# Substitutions in a minibinder against an Acinetobacter CdiI protein

The target is a CdiI immunity protein domain-containing protein from Acinetobacter.

Target sequence: MTVLSVGDNEEVIHFFMGVSSHFESVFKNSKLDVNSLINSYYSKFTNERFVGIYGLAPENQELWEHWGYFEVALRVYYYEVLNHTPDKLAYIKWLNNFIEEYRTRQI

Starting binder: MTPREQRILELEGRLRYFENLIAGKSAQFRSAVRQLNAAEAAGDAGSPANKQLQFDLENEIALLEGQIETAKEMKRLRERLLAAARA

Folding the sequences together gives this model.
């Protein structure tokens, strides 16, 4: 079982534990190593060189807490499972379609 | 000011931040619900444009619910830490 590796800030670790739980709830029976996916997401999106290629600033605790567990879990899925490069418009389009499908699937 | 007193002030500030965030997102949630209700009651509720608006509002509501849930949990964490710091 992969241990979360999201730095040593207790509040950030707590947040990503919540992301891990929500990811498992949203993507049931996926058999994905969720903590490994979160670690990869964190490493990429806090890395100034990586995000700079796409004209983005590194992500931080305030931004993640603003987005919340559910949206951050979906971002982890989009960028790490579906393996997309950062593209805000493509992400938003995917997100809207996913949420619509997710809501109807709950029937 | 002592380190303990500084920690208490910091936690109190974080609590106010999350209280404001919850209030702001709750207002957005209520506004989205009102807009959805109006769209559903409109004479053109069945039109493609109105149906798209309804889907967009329903998606926004779902995201806001998750954001509010997270903010409340983050507030509860700071309440626990503050109680511990004051003990």

All structures and binding changes described here are computed predictions, not experimental observations.

## 1. p.Arg14Tyr

Carrying p.Arg14Tyr, the binder is predicted to bind worse than the parent (the best design so far, initially the starting sequence). Arg14, on the binder's first helix, forms a salt bridge with target Glu11. The variant cannot be placed reliably, but losing that charge pair is a plausible cause.

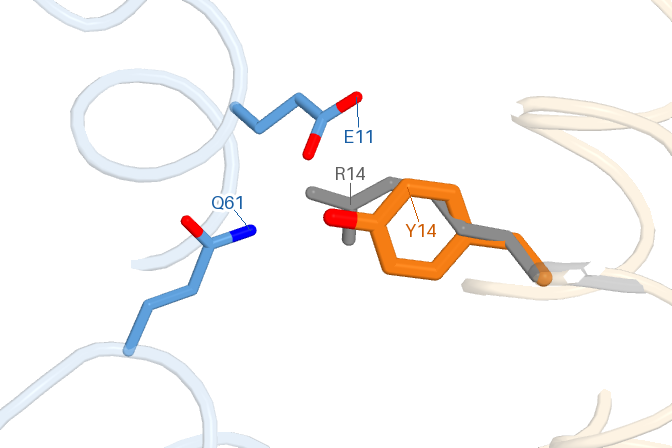
p.Arg14Tyr overlaid on the parent's pose near target Glu11 and Gln61, with the old side chain gray, the new one orange and target residues blue. In every panel, a dashed line is a polar contact in that particular model; some don't hold up in repeat predictions, and the text doesn't count them.

## 2. p.Gln67Glu

The p.Gln67Glu variant shows poorer predicted binding. Gln67, on the binder's second helix, only grazes target His66, Trp67 and Glu71. With the variant's position uncertain, these faint contacts do not explain the loss.

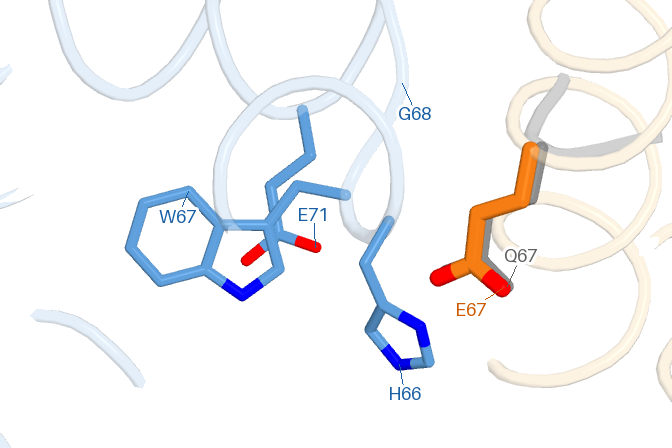
p.Gln67Glu beside target His66, Trp67, Gly68 and Glu71.

## 3. p.Arg78Gln

What p.Arg78Gln does is reduce predicted binding. The parent's Arg78, on the second helix, rests against target Glu11 and forms salt bridges with it and Glu65. No dependable pose emerges for the variant; glutamine may replace neither the packing nor the charge pairing.

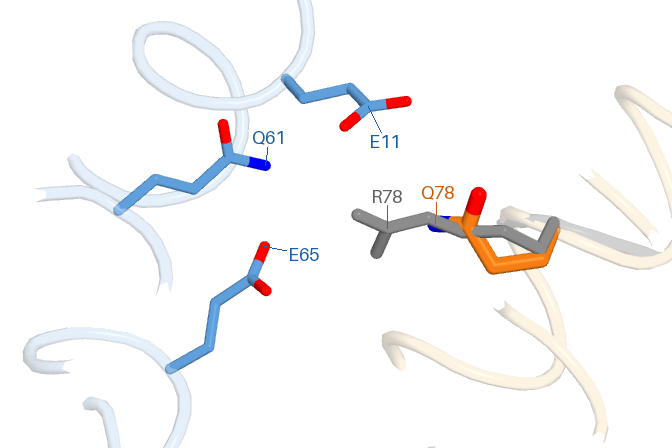
p.Arg78Gln overlaid on the parent's pose, with target Glu11, Gln61 and Glu65.

## 4. p.Gln67Leu

Next to the parent, the p.Gln67Leu variant is predicted to bind worse. Leucine removes a polar amide at the edge of target His66, Trp67 and Glu71, but the modelled complex is too uncertain to show why that matters.

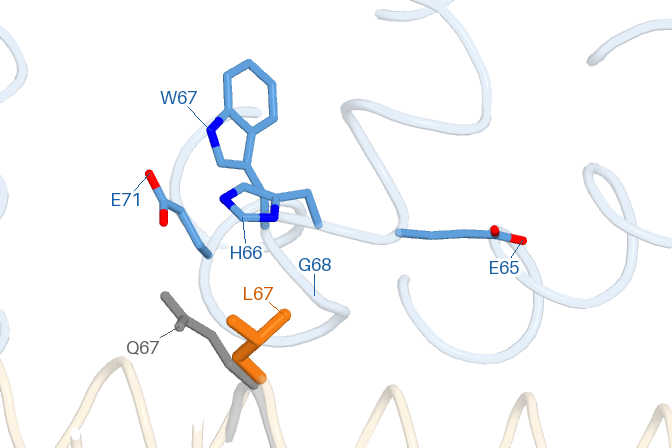
p.Gln67Leu among target Glu65, His66, Trp67, Gly68 and Glu71.

## 5. p.Asn59Tyr

Carrying p.Asn59Tyr, the binder is about unchanged in predicted binding. On its second helix, Asn59 contacts target Ile99 and hydrogen-bonds to Arg103 and the Asn96 backbone. Tyrosine instead lies against target Leu95, Asn96 and Ile99. Elsewhere, binder Glu69 gains a hydrogen bond to target His22, and binder Met74 meets target Glu11. The gains seem to offset the lost hydrogen bonds, and the parent keeps Asn59.

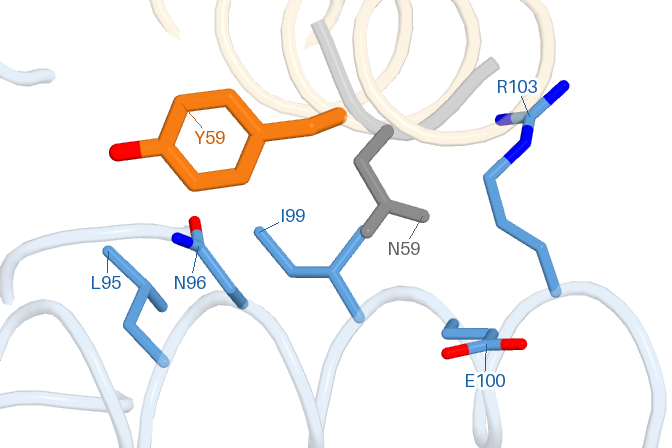
p.Asn59Tyr with target Leu95, Asn96, Ile99, Glu100 and Arg103.

## 6. p.Arg78Ala

The p.Arg78Ala variant shows poorer computed binding. Its placement is unresolved, but a methyl group is probably too small to replace arginine's contact with target Glu11.

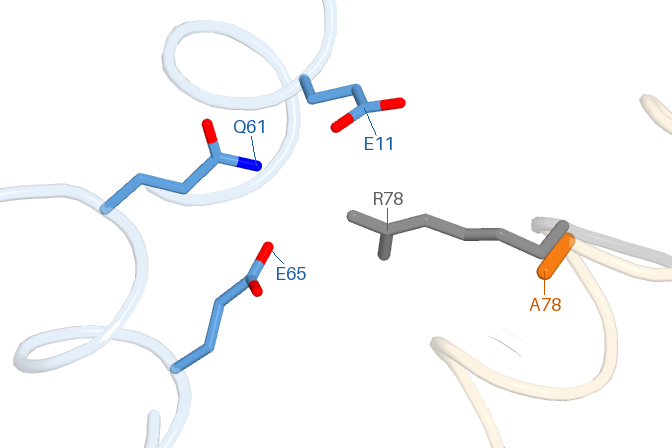
p.Arg78Ala superimposed on the parent's pose near target Glu11, Gln61 and Glu65.

## 7. p.Arg78His

The predicted effect of p.Arg78His is to reduce binding. Histidine's rigid, mostly neutral ring may fit poorly against target Glu11, though there is no trustworthy structure to confirm this.

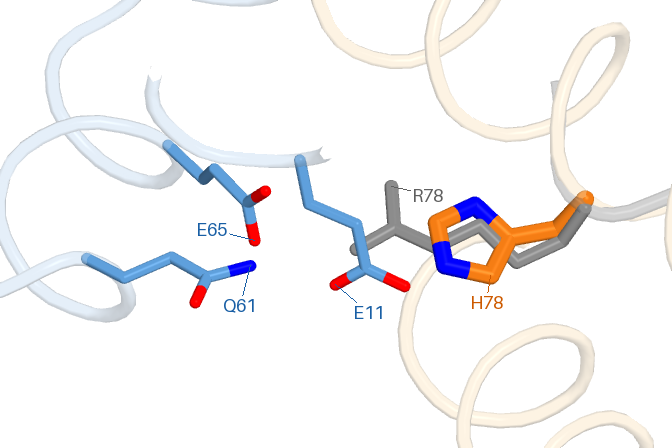
p.Arg78His overlaid on the parent's pose beside target Glu11, Gln61 and Glu65.

## 8. p.Leu21Met

Next to the parent, the p.Leu21Met variant is predicted to bind far better. Leu21, on the binder's first helix, brushes target Glu65 and His66, while methionine brushes only Glu65. A flexible, unbranched chain may settle more easily here, but the contacts do not account for so large a gain. This variant becomes the parent.

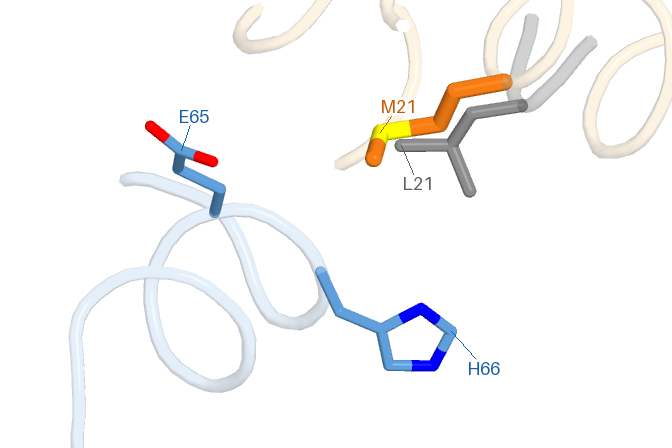
p.Leu21Met next to target Glu65 and His66.

## 9. p.Ala62Lys

Carrying p.Ala62Lys, the binder is greatly impaired in predicted binding. Its Ala62, on the second helix, sits against target Arg103. The variant has no reliable pose, but a long, positive lysine could both crowd and repel that arginine.

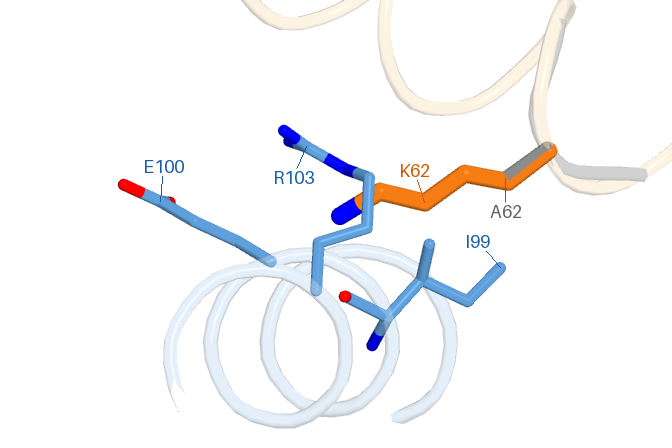
p.Ala62Lys laid onto the parent's pose, with target Ile99, Glu100 and Arg103.

## 10. p.Leu77Val

The p.Leu77Val variant shows roughly unchanged predicted binding. Leu77, on the binder's second helix, leans on target His14, which the shorter valine scarcely reaches. Binder Thr70 also loses contact with target Phe15. Some loosening here appears tolerable, and Leu77 stays.

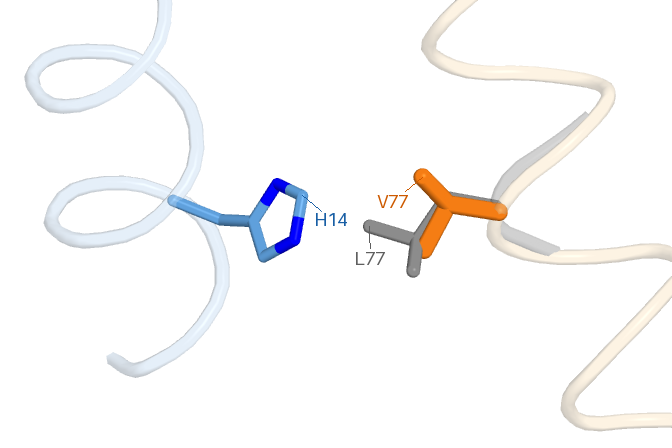
p.Leu77Val beside target His14.

## 11. p.Arg78Ser

What p.Arg78Ser does is sharply reduce predicted binding. In the current parent, Arg78 both packs against target Glu11 and pairs with its charge. Small, polar serine probably does neither, although its placement is uncertain.

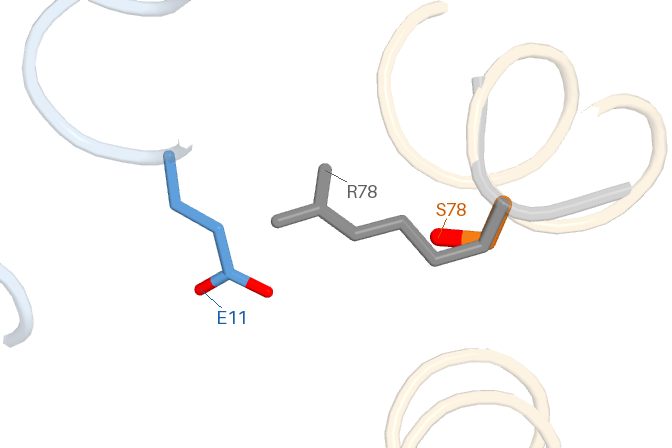
p.Arg78Ser overlaid on the parent's pose at target Glu11.

## 12. p.Gln67Leu

Next to the parent, which now carries Met21, the p.Gln67Leu variant is predicted to bind far worse. Leucine is thus unfavorable in both backgrounds. Again no convincing complex emerges, and glutamine's light contacts with target His66, Trp67 and Glu71 leave the cause open.

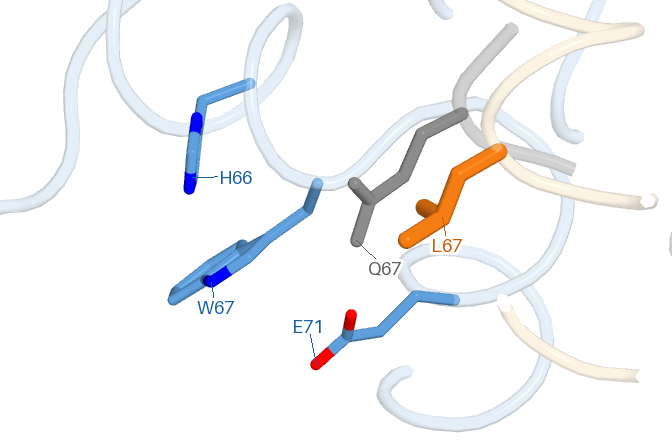
p.Gln67Leu with target His66, Trp67 and Glu71.

## 13. p.Gln67Tyr

Carrying p.Gln67Tyr, the binder is expected to bind much more weakly than the parent. Where glutamine only skims the target, tyrosine presses against its His66, Trp67 and Gly68 and hydrogen-bonds to its Glu65 backbone. Binder Met74 also gains contact with target Phe15 and Tyr69.

However, binder Lys25 loses its hydrogen bond to target His66, and binder Thr70 loses both its contact with target Phe15 and its hydrogen bond to the target's Tyr69 backbone. The ring may win local contacts at the expense of the surrounding fit.

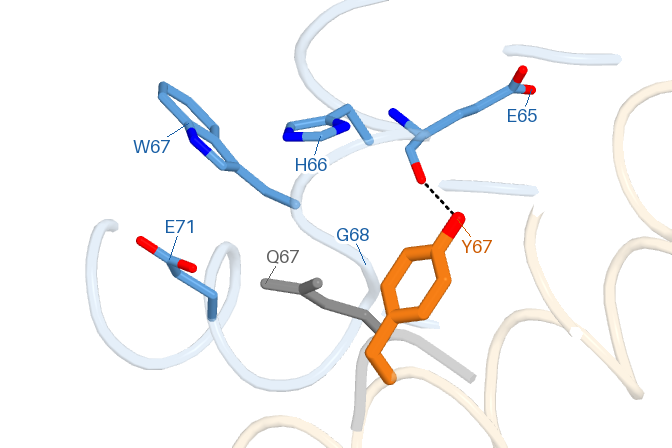
p.Gln67Tyr among target Glu65, His66, Trp67, Gly68 and Glu71.

## 14. p.Arg78Ile

The p.Arg78Ile variant shows far better predicted binding. Isoleucine gives up the salt bridge with target Glu11 but still packs against that residue. Elsewhere, binder Arg7 gains a salt bridge with target Glu10, binder Tyr17 a hydrogen bond to target Glu65, and binder Met74 a contact with target Glu11.

Positive charge is therefore not required at position 78. Glutamate has a hydrocarbon stem, which a branched nonpolar side chain may cover better than glutamine, alanine, histidine or serine can. Ile78 joins Met21 in the parent.

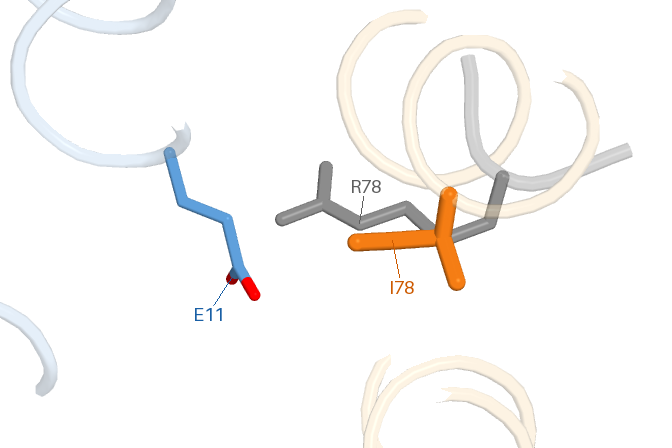
p.Arg78Ile beside target Glu11.

## 15. p.Glu69Gln

The computed effect of p.Glu69Gln is a large drop in binding. Glu69, on the binder's second helix, hydrogen-bonds to target His22, whereas glutamine hardly contacts it. The salt bridge from binder Arg7 to target Glu10 also disappears. Since the side chains are similar in size, the carboxylate is probably what suits the histidine.

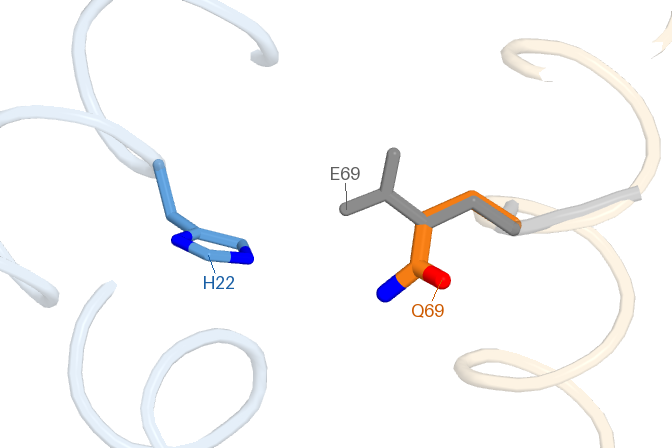
p.Glu69Gln near target His22, with the parent laid onto the variant's pose.

## 16. p.Glu58Gly

Next to the parent, the p.Glu58Gly variant is predicted to bind far worse. Glu58, on the binder's second helix, lies against target Arg103 and forms a salt bridge with it. Although the variant's pose is uncertain, glycine has no side chain for either role and may also destabilize the helix.

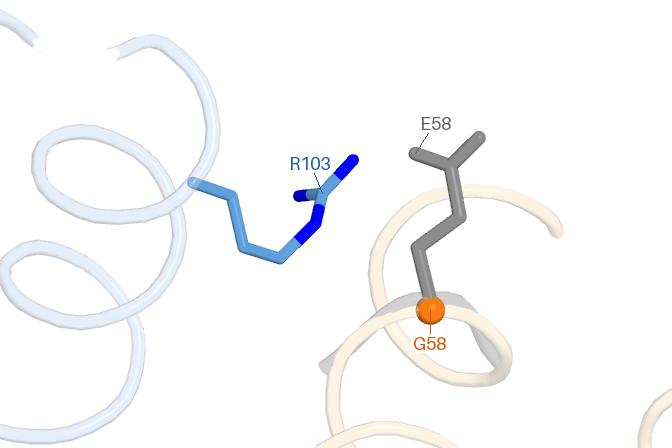
p.Glu58Gly superimposed on the parent's pose at target Arg103.

## 17. p.Glu73Asp

Carrying p.Glu73Asp, the binder is improved in predicted binding. Its Glu73, on the second helix, rests against target Tyr69. Aspartate keeps that contact and adds hydrogen bonds to target His14 and Tyr69, suggesting that the shorter chain positions the same charge better. The substitution is kept.

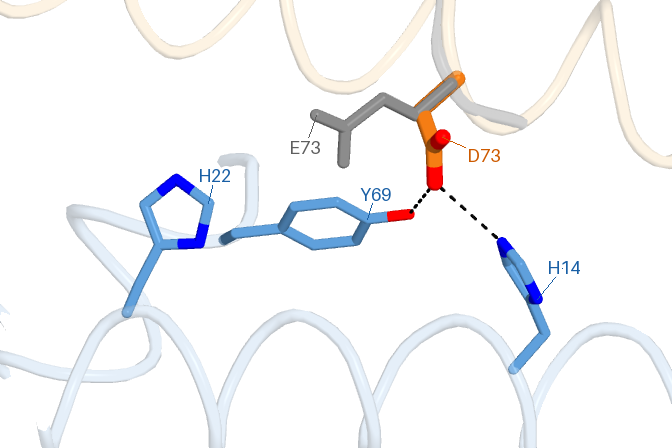
p.Glu73Asp with target His14, His22 and Tyr69.

## The final design and what the target favors

The best design carries p.Leu21Met, p.Arg78Ile and p.Glu73Asp. It is predicted to bind far better than the start, and its interface is modelled with confidence.

Final binder: MTPREQRILELEGRLRYFENMIAGKSAQFRSAVRQLNAAEAAGDAGSPANKQLQFDLENEIALLEGQIETAKDMKRLIERLLAAARA

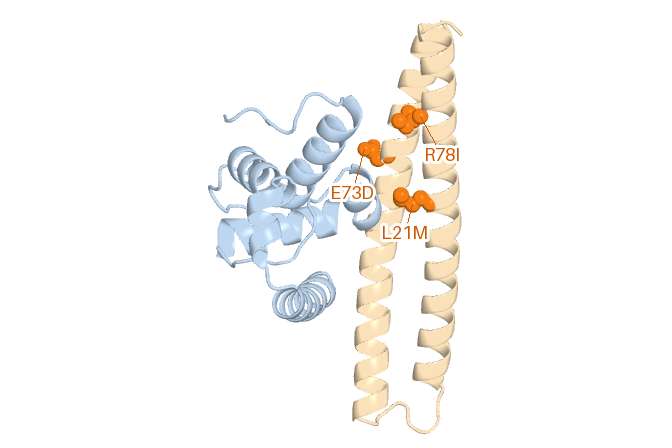
The final complex, with the target pale blue, the binder pale orange and side chains that differ from the start as orange spheres.

Around target Glu11 and Glu65, the predictions favor a mix of polar and nonpolar binder side chains: Arg14 for salt bridges, Tyr17 for a hydrogen bond, and flexible Met21 and branched Ile78 for packing. They favor binder acids elsewhere: Glu58 facing target Arg103, Glu69 near target His22, and the short Asp73 at target His14 and Tyr69.

Binder Phe18, Lys25, Phe55, Leu63, Thr70, Met74 and Leu81 also carry the modelled interface, though, like Tyr17, they are not varied here. Position 59 tolerates asparagine or tyrosine, and position 77 leucine or valine.

In the binder, the predictions disfavor tyrosine at 14, glycine at 58, lysine in place of the small Ala62, glutamine at 69, and glutamine, alanine, histidine or serine at 78. They also favor keeping Gln67: despite its faint contacts, every replacement tried lowers predicted binding, even one that touches the target more closely.